# Reading a nanobody interface on a winged helix protein

The target is a winged helix DNA-binding domain-containing protein from Bacillales. The site is a mostly helical surface, with adjoining loops and a little strand.

Target sequence: MSNVNSLNDLIHPKVRLGIMSLLMIYEKCDFSFLKASLSVTDGNLGSHLKKLEDAGYVLITKTFVDKKPKTIVSITDLGEHAYKEYLSVIEAILKNK

Starting nanobody: QVQLVESGGGMVQPGGSLRLSCAASGFTFSDYAMSWVRRAPGKGPEWVSTIAGQNGYTSYADSVKGRFTISRDNAKNTLYLQMNSLKPEDTALYYCATGYGKSASGYTHWGQGTQVTVSS

A model of the two together, with the target as the first chain:
Amino acid sequence: MSNVNSLNDLIHPKVRLGIMSLLMIYEKCDFSFLKASLSVTDGNLGSHLKKLEDAGYVLITKTFVDKKPKTIVSITDLGEHAYKEYLSVIEAILKNK
Amino acid sequence: QVQLVESGGGMVQPGGSLRLSCAASGFTFSDYAMSWVRRAPGKGPEWVSTIAGQNGYTSYADSVKGRFTISRDNAKNTLYLQMNSLKPEDTALYYCATGYGKSASGYTHWGQGTQVTVSS
């Protein structure tokens, strides 16, 4: 039987779970898109992204679109693996086996 | 202050083995993904391997898969790279770095590097 204590604490909090989920769908998202989609402040989003970046789950890249700087967040293979493991723990709990 | 100090480099014959170490201090080591990056003569940095901080998941460049093993000891704040079946093309300055990335922009702190030379 899977244990709730096996849930990934980096991914489980609501905002970080939202970030990881959006990146699994779109692979890359700009900062403004994430902010709007999750309805959070710049500071709150930045803090969560830093934690994910430190763990190696996301990459933060600064680039230019139409000569303006943009911050692009992408998921890494480490992040993708960690998210899939998170989902498998949830599934095991739901199956109660 | 963040410090990363690599060691264990040296000269070795093709087919030989070396084990690199990276002593880390000045941050919560277990929270960070750690990478090995190498710079061969006349070339830019090349990502070698990354190990996640939390779950220990590892990723490798295709050129080293099956030959190199990244590991970490979070109790000792130390990152390792076991290099087996070494080839002349593995000759490079090997850096320990915090973060993940197939490009240099994914790393926040770097060590000084340790030289690995593979030749007859």

The site includes the target's helical residues Asp54, Ala55, Asp77, Leu78 and His81, which face the nanobody's binding loops, CDR1, CDR2 and CDR3. Numbering runs sequentially along each chain, without an antibody scheme, and both chains have a Tyr57. All structures and binding outcomes here are computed, not measured.

Each variant is built on the running best, initially the starting nanobody, and compared with it.

## 1. Ala33Tyr and Ala52Tyr

Ala33Tyr in CDR1 and Ala52Tyr in CDR2 are predicted to impair binding severely. Ala33 makes a backbone hydrogen bond with target Asp54, and Ala52 rests against target Leu78. The variant has no reliable pose, perhaps because the rings need more room than the methyl groups they replace.

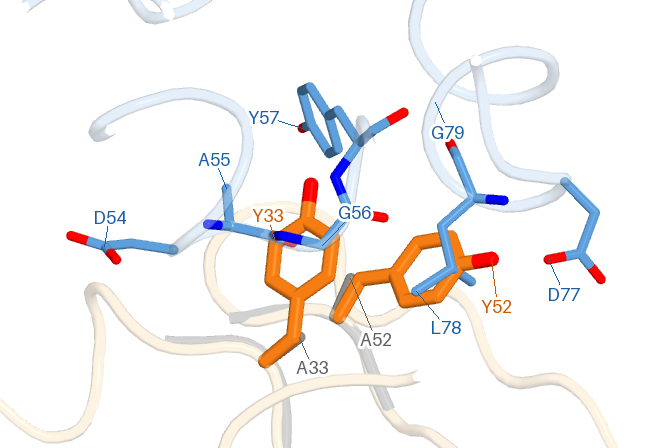
Ala33Tyr and Ala52Tyr overlaid on the earlier pose near target Asp54 and Leu78, with old side chains gray, new ones orange and target residues blue. Throughout, dashed lines are the polar contacts of just the one model drawn; the text counts only contacts that most of the models share.

## 2. Ala52Ser and Gln54Asn

In CDR2, Ala52Ser with Gln54Asn is predicted to impair binding greatly. Gln54 only grazes target Tyr57, and both changes look mild, yet no convincing complex forms. A polar hydroxyl at position 52 may suit the target's greasy Leu78 poorly.

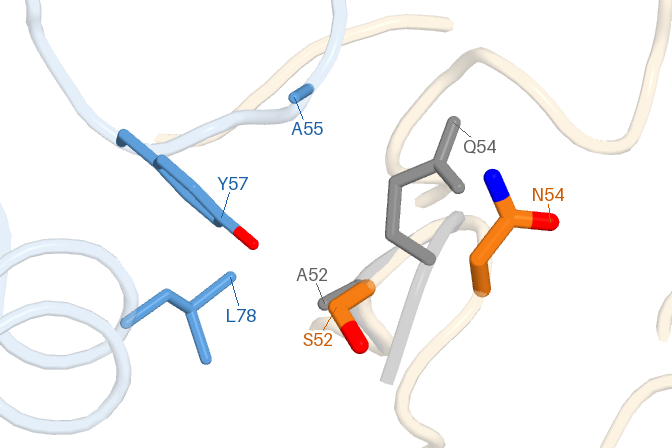
Ala52Ser and Gln54Asn on the earlier pose, beside target Tyr57 and Leu78.

## 3. Ala52Tyr and Asn55Leu

Pairing Ala52Tyr with Asn55Leu sharply impairs predicted binding. CDR2's Asn55 lightly touches target Tyr57 and Ala82 beforehand; afterward, the nanobody cannot be placed reliably. Crowding at position 52 is again plausible, though the leucine may contribute.

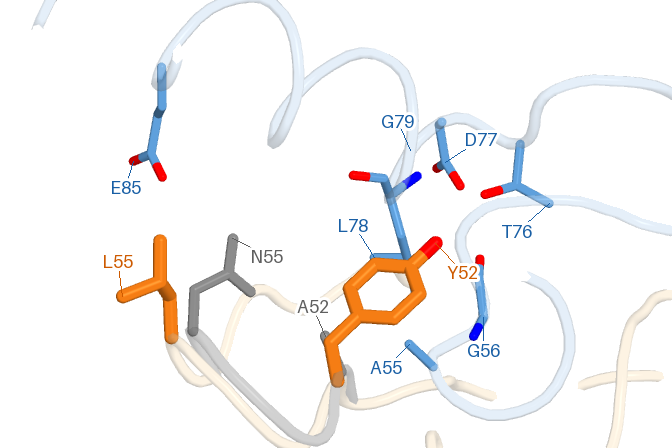
Ala52Tyr and Asn55Leu on the earlier pose, near target Leu78 and Glu85.

## 4. Tyr57Phe and Tyr100His

Tyr57Phe in CDR2 and Tyr100His in CDR3 leave predicted binding essentially unchanged. Phenylalanine keeps the ring contacts with target Leu78 and His81 and adds Asp77. Histidine preserves Tyr100's hydrogen bond to target Asp77 and its contact with Thr76, while trading Leu78 for Leu59.

Binder Ser103 and Ala104 also gain hydrogen bonds to target Glu53 and Ile60, respectively. With no net benefit, the mutations are not kept.

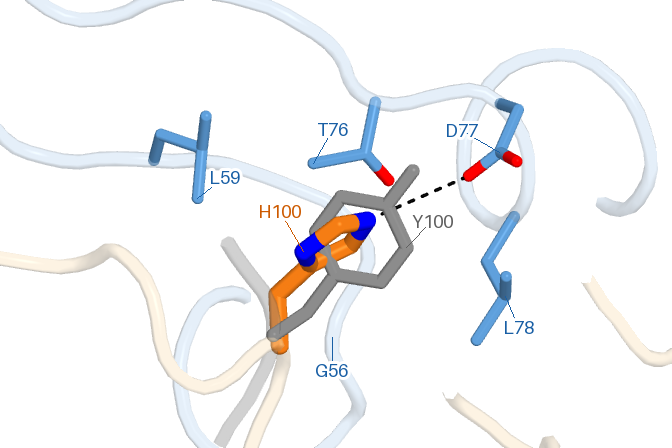
Tyr100His among target Leu59, Thr76, Asp77 and Leu78.

## 5. Tyr57Phe and Tyr100Arg

Combining Tyr57Phe with Tyr100Arg is predicted to impair binding heavily. No dependable pose remains, and the only difference from variant 4 is arginine instead of histidine at position 100. Although arginine could pair with target Asp77, this spot seems to prefer a ring that can hydrogen bond.

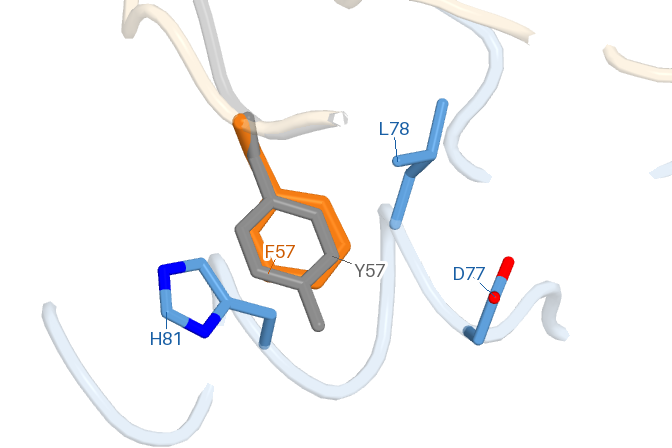
Tyr57Phe on the earlier pose, beside target Asp77, Leu78 and His81.

## 6. Asn55Phe and Tyr57Arg

Predicted binding is badly impaired by Asn55Phe with Tyr57Arg. The binder ring lying against target Leu78 and His81 becomes a flexible, charged chain, while position 55 grows bulky. Either could explain why the pose is unresolved.

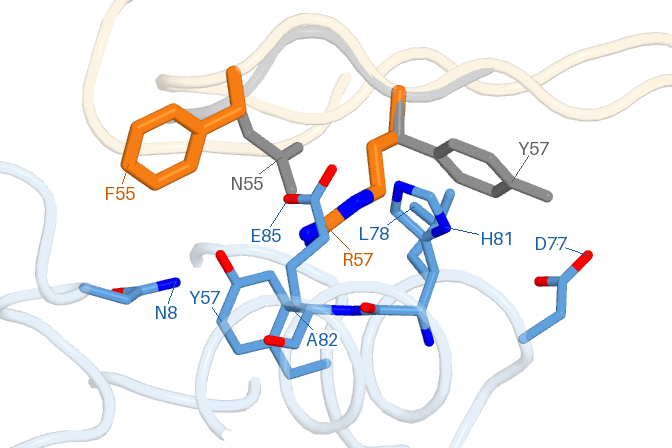
Asn55Phe and Tyr57Arg on the earlier pose, near target Leu78, His81 and Ala82.

## 7. Ala33Thr and Tyr57Arg

Ala33Thr plus Tyr57Arg is predicted to impair binding drastically. The variant's contacts are uncertain. Besides the loss of the same ring, a branched threonine might disturb the close backbone approach to target Asp54.

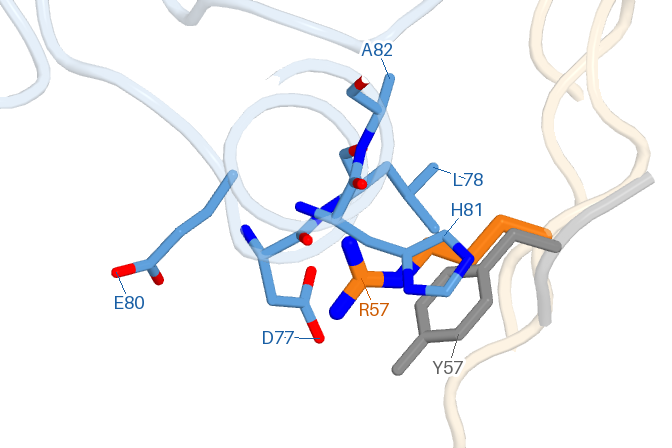
Tyr57Arg on the earlier pose, by target Asp77, Leu78 and His81.

## 8. Tyr57Ala and Ser59Met

Together, Tyr57Ala and Ser59Met in CDR2 greatly impair predicted binding. No credible pose emerges. Alanine probably covers too little of target Leu78 and His81, and methionine lacks the hydroxyl that Ser59 offers target Asp77 for a hydrogen bond.

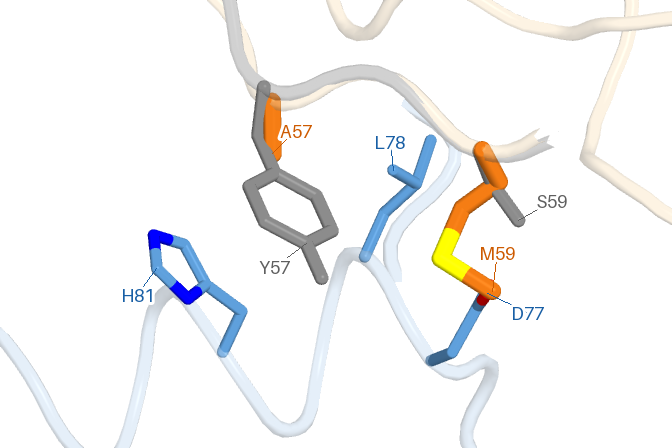
Tyr57Ala and Ser59Met on the earlier pose, facing target Asp77, Leu78 and His81.

## 9. Thr50Gly and Ala52Gly

Thr50Gly with Ala52Gly is predicted to impair binding. Both original CDR2 residues press against target Leu78, and without their side chains the placement becomes doubtful. Glycines may leave a cavity or loosen the loop.

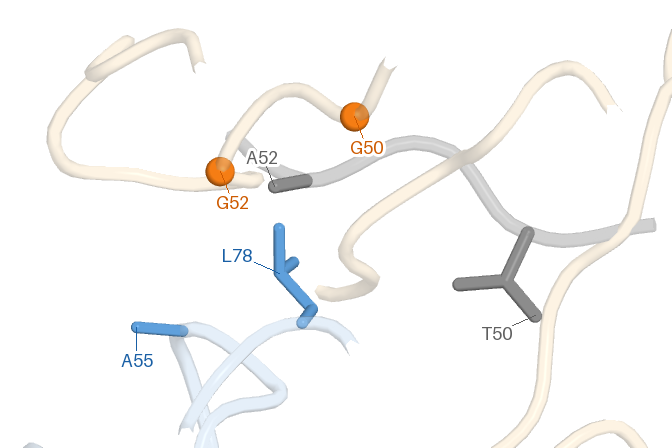
Thr50Gly and Ala52Gly near target Ala55 and Leu78.

## 10. Gly53Ser and Ala104Asp

Gly53Ser in CDR2 and Ala104Asp in CDR3 are predicted to impair binding severely. Gly53 just brushes target Ala55 and Ala104 has no lasting contact, so the contacts do not explain the loss of a clear pose. The loop might need glycine's backbone freedom.

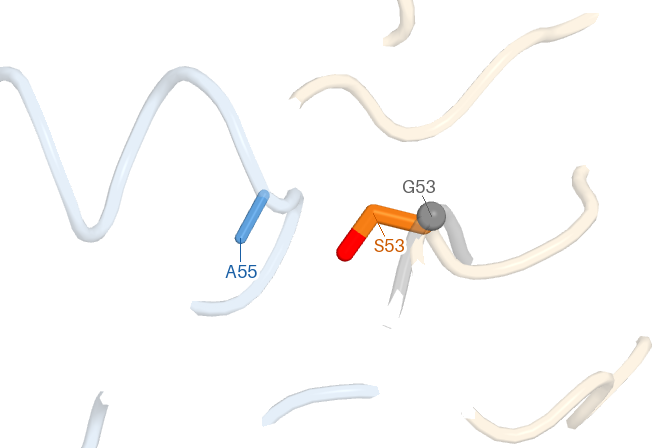
Gly53Ser on the earlier pose, next to target Ala55.

## 11. Ser59Ile and Tyr100Lys

With Ser59Ile and Tyr100Lys, predicted binding is strongly impaired. Both original residues hydrogen bond to target Asp77, and the variant finds no trustworthy pose. Isoleucine's side chain cannot make that bond, and lysine may be a poor substitute for a ring against target Thr76 and Leu78.

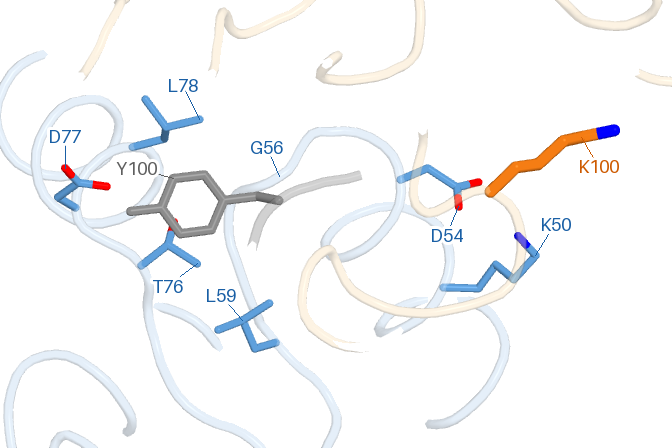
Tyr100Lys on the earlier pose, near target Thr76, Asp77 and Leu78.

## 12. Thr58Glu and Thr108Lys

Thr58Glu in CDR2 and Thr108Lys in CDR3 are predicted to improve binding. Position 58 gives up a faint contact with target Leu78. Position 108, previously without a steady partner, forms a salt bridge with target Glu53, despite the like charge of target Lys50 nearby. Binder Tyr57 also gains contact with target Asp77.

The salt bridge is a plausible cause, but neither mutation is tested alone. Both enter the running best.

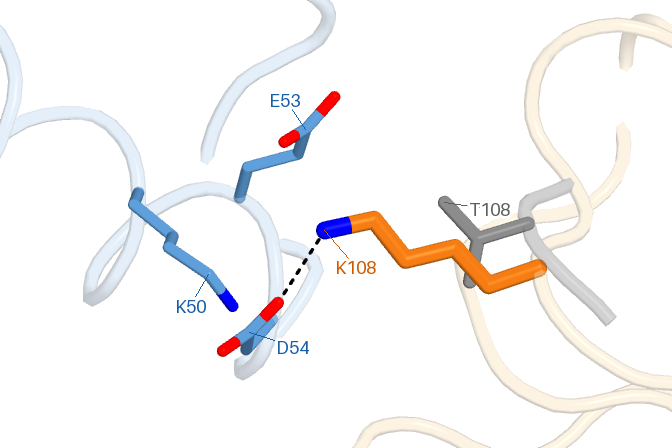
Thr108Lys with target Lys50, Glu53 and Asp54.

## 13. Tyr32Phe and Gln54Gly

Tyr32Phe in CDR1 with Gln54Gly in CDR2 improves predicted binding. Phenylalanine lies against target Asp54 as tyrosine does. Gln54 has no steady contact in the running best, whereas Gly54 skims target Asn8, Leu10 and Tyr57.

Next door, binder Gly53 gains backbone hydrogen bonds to target Ala55 and Tyr57, suggesting that the new glycine lets the loop settle closer. Binder Tyr57 loses its contact with target Asp77, and Tyr100 loses one with target Leu59. Both mutations carry forward.

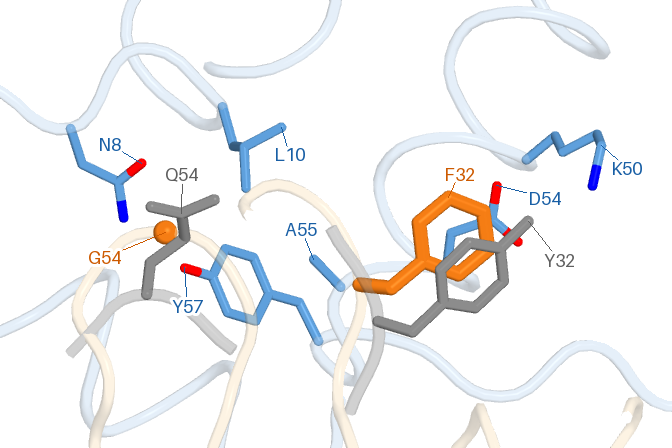
Tyr32Phe and Gln54Gly near target Asn8, Leu10, Asp54 and Tyr57.

## 14. Phe32Tyr and Gly106Gln

Phe32Tyr, a reversal, and Gly106Gln in CDR3 are together predicted to improve binding. Tyr32 keeps the ring against target Asp54 and adds a hydrogen bond to it. Gln106 grazes target Leu59, where glycine has no steady contact, and binder Asn55 gains a hydrogen bond to target His81.

The added polar contacts may explain the gain, though the two mutations cannot be separated. This becomes the running best.

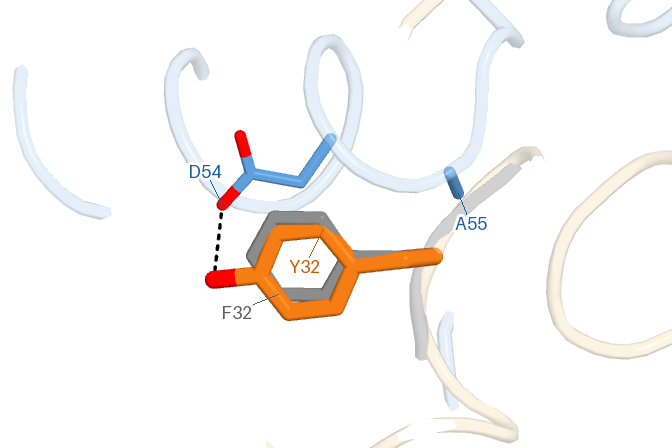
Phe32Tyr beside target Asp54 and Ala55.

## 15. Ala52Asp and Asn55Gly

Ala52Asp with Asn55Gly is predicted to impair binding greatly. Position 52 leaves target Leu78 to touch and hydrogen bond with target Tyr57. Gly55 loses asparagine's hydrogen bonds to target His81 and Glu85 and its contact with Ala82.

Binder Tyr57 picks up target Ala82 and Glu85, but binder Tyr32 and Gly53 each lose a hydrogen bond, and Asp31 parts from target Leu10. A charge beside Leu78 may be shifting the interface.

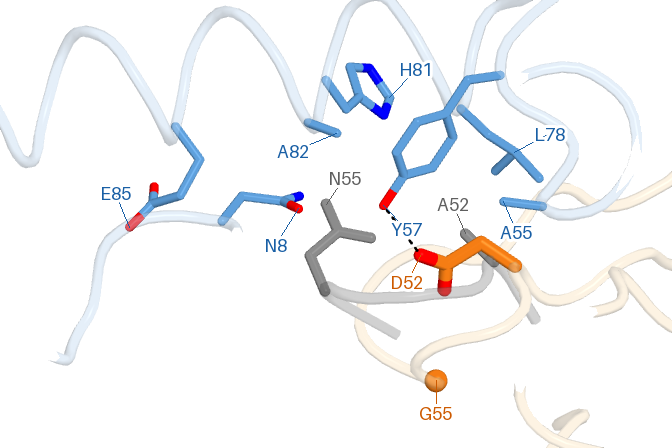
Ala52Asp and Asn55Gly among target Tyr57, Leu78, His81 and Glu85.

## 16. Tyr57Arg and Lys108Ser

Tyr57Arg and Lys108Ser sharply impair predicted binding. The variant has no well-defined pose. Lys108 only brushes target Asp54 in the running best, so losing the ring against target Leu78 and His81 seems the likelier cause.

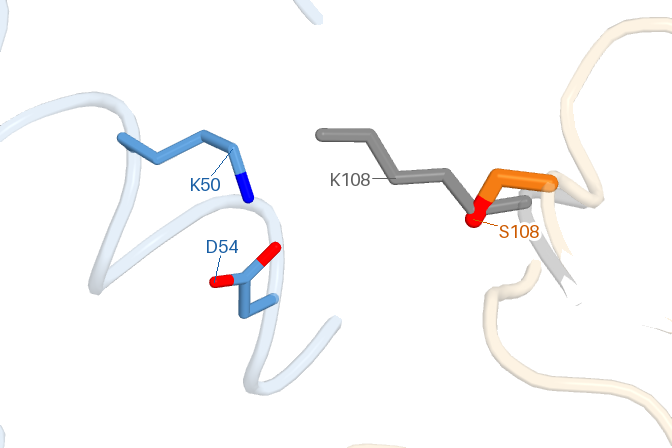
Lys108Ser on the earlier pose, near target Lys50 and Asp54.

## 17. Asn55Gly and Lys102Leu

Asn55Gly paired with Lys102Leu in CDR3 is predicted to impair binding heavily. The complex cannot be modelled with confidence. Since Lys102 has no stable partner, suspicion falls on removing Asn55's hydrogen bonds to target His81 and Glu85.

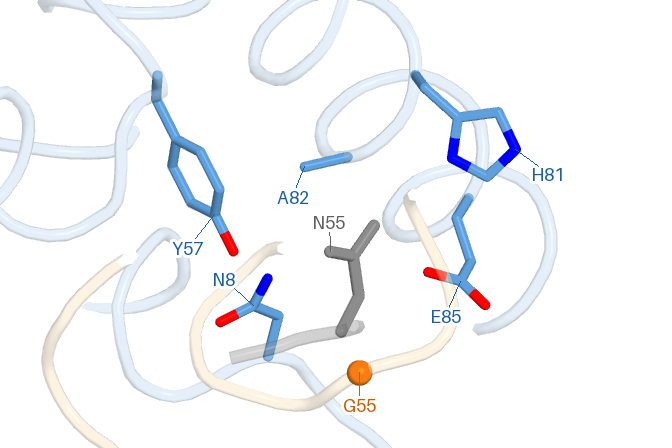
Asn55Gly on the earlier pose, by target His81, Ala82 and Glu85.

## 18. Tyr32Thr and Tyr57Met

Tyr32Thr with Tyr57Met impairs predicted binding. Methionine retains the contacts with target Leu78 and His81, but the short threonine hardly reaches target Asp54. Binder Asn55 also loses its hydrogen bond to target His81 and its contact with Ala82. Either mutation could be responsible, and the running best stands.

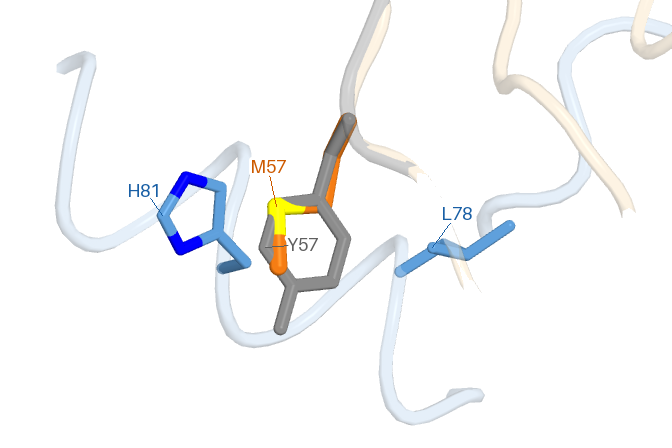
Tyr57Met against target Leu78 and His81.

## The resulting design

Variant 14 is the overall best, with a confidently modelled interface and far better predicted binding than the start. It carries Gln54Gly, Thr58Glu, Gly106Gln and Thr108Lys.

Final sequence: QVQLVESGGGMVQPGGSLRLSCAASGFTFSDYAMSWVRRAPGKGPEWVSTIAGGNGYESYADSVKGRFTISRDNAKNTLYLQMNSLKPEDTALYYCATGYGKSASQYKHWGQGTQVTVSS

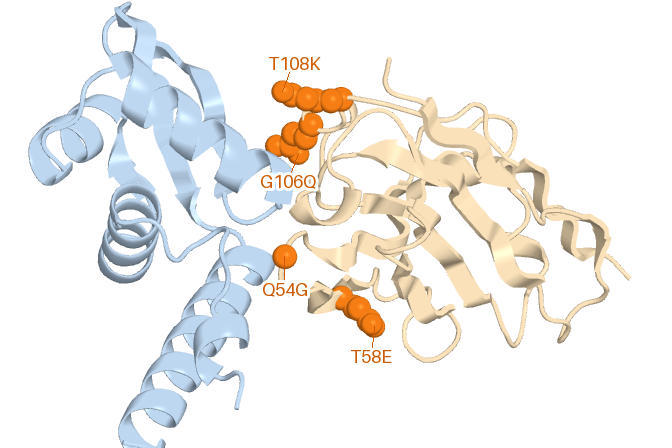
The whole final complex, with the target pale blue, the binder pale orange and side chains that differ from the start as orange spheres.

## What this target wants

The predictions favor snug packing around target Leu78: a small, nonpolar alanine at binder position 52 and rings at 57 and 100. Phenylalanine at 57 and histidine at 100 are tolerated together.

Around that core, they favor neutral side chains that hydrogen bond: Ser59 and Tyr100 to target Asp77, Tyr32 to target Asp54, and Asn55 to target His81 and Glu85. Binder Ala33 and Gly53 bond through their backbones, and small residues appear to suit both positions and neighboring 54. Lysine at 108 may help near the target's acidic residues, though its salt bridge does not persist.

The predictions argue against bulk, polarity or glycine at binder position 52, arginine or alanine at 57, long positive side chains at 100, and replacing Asn55 or Ser59 with residues whose side chains cannot hydrogen bond. Because the mutations come in pairs, most of these preferences remain inferences.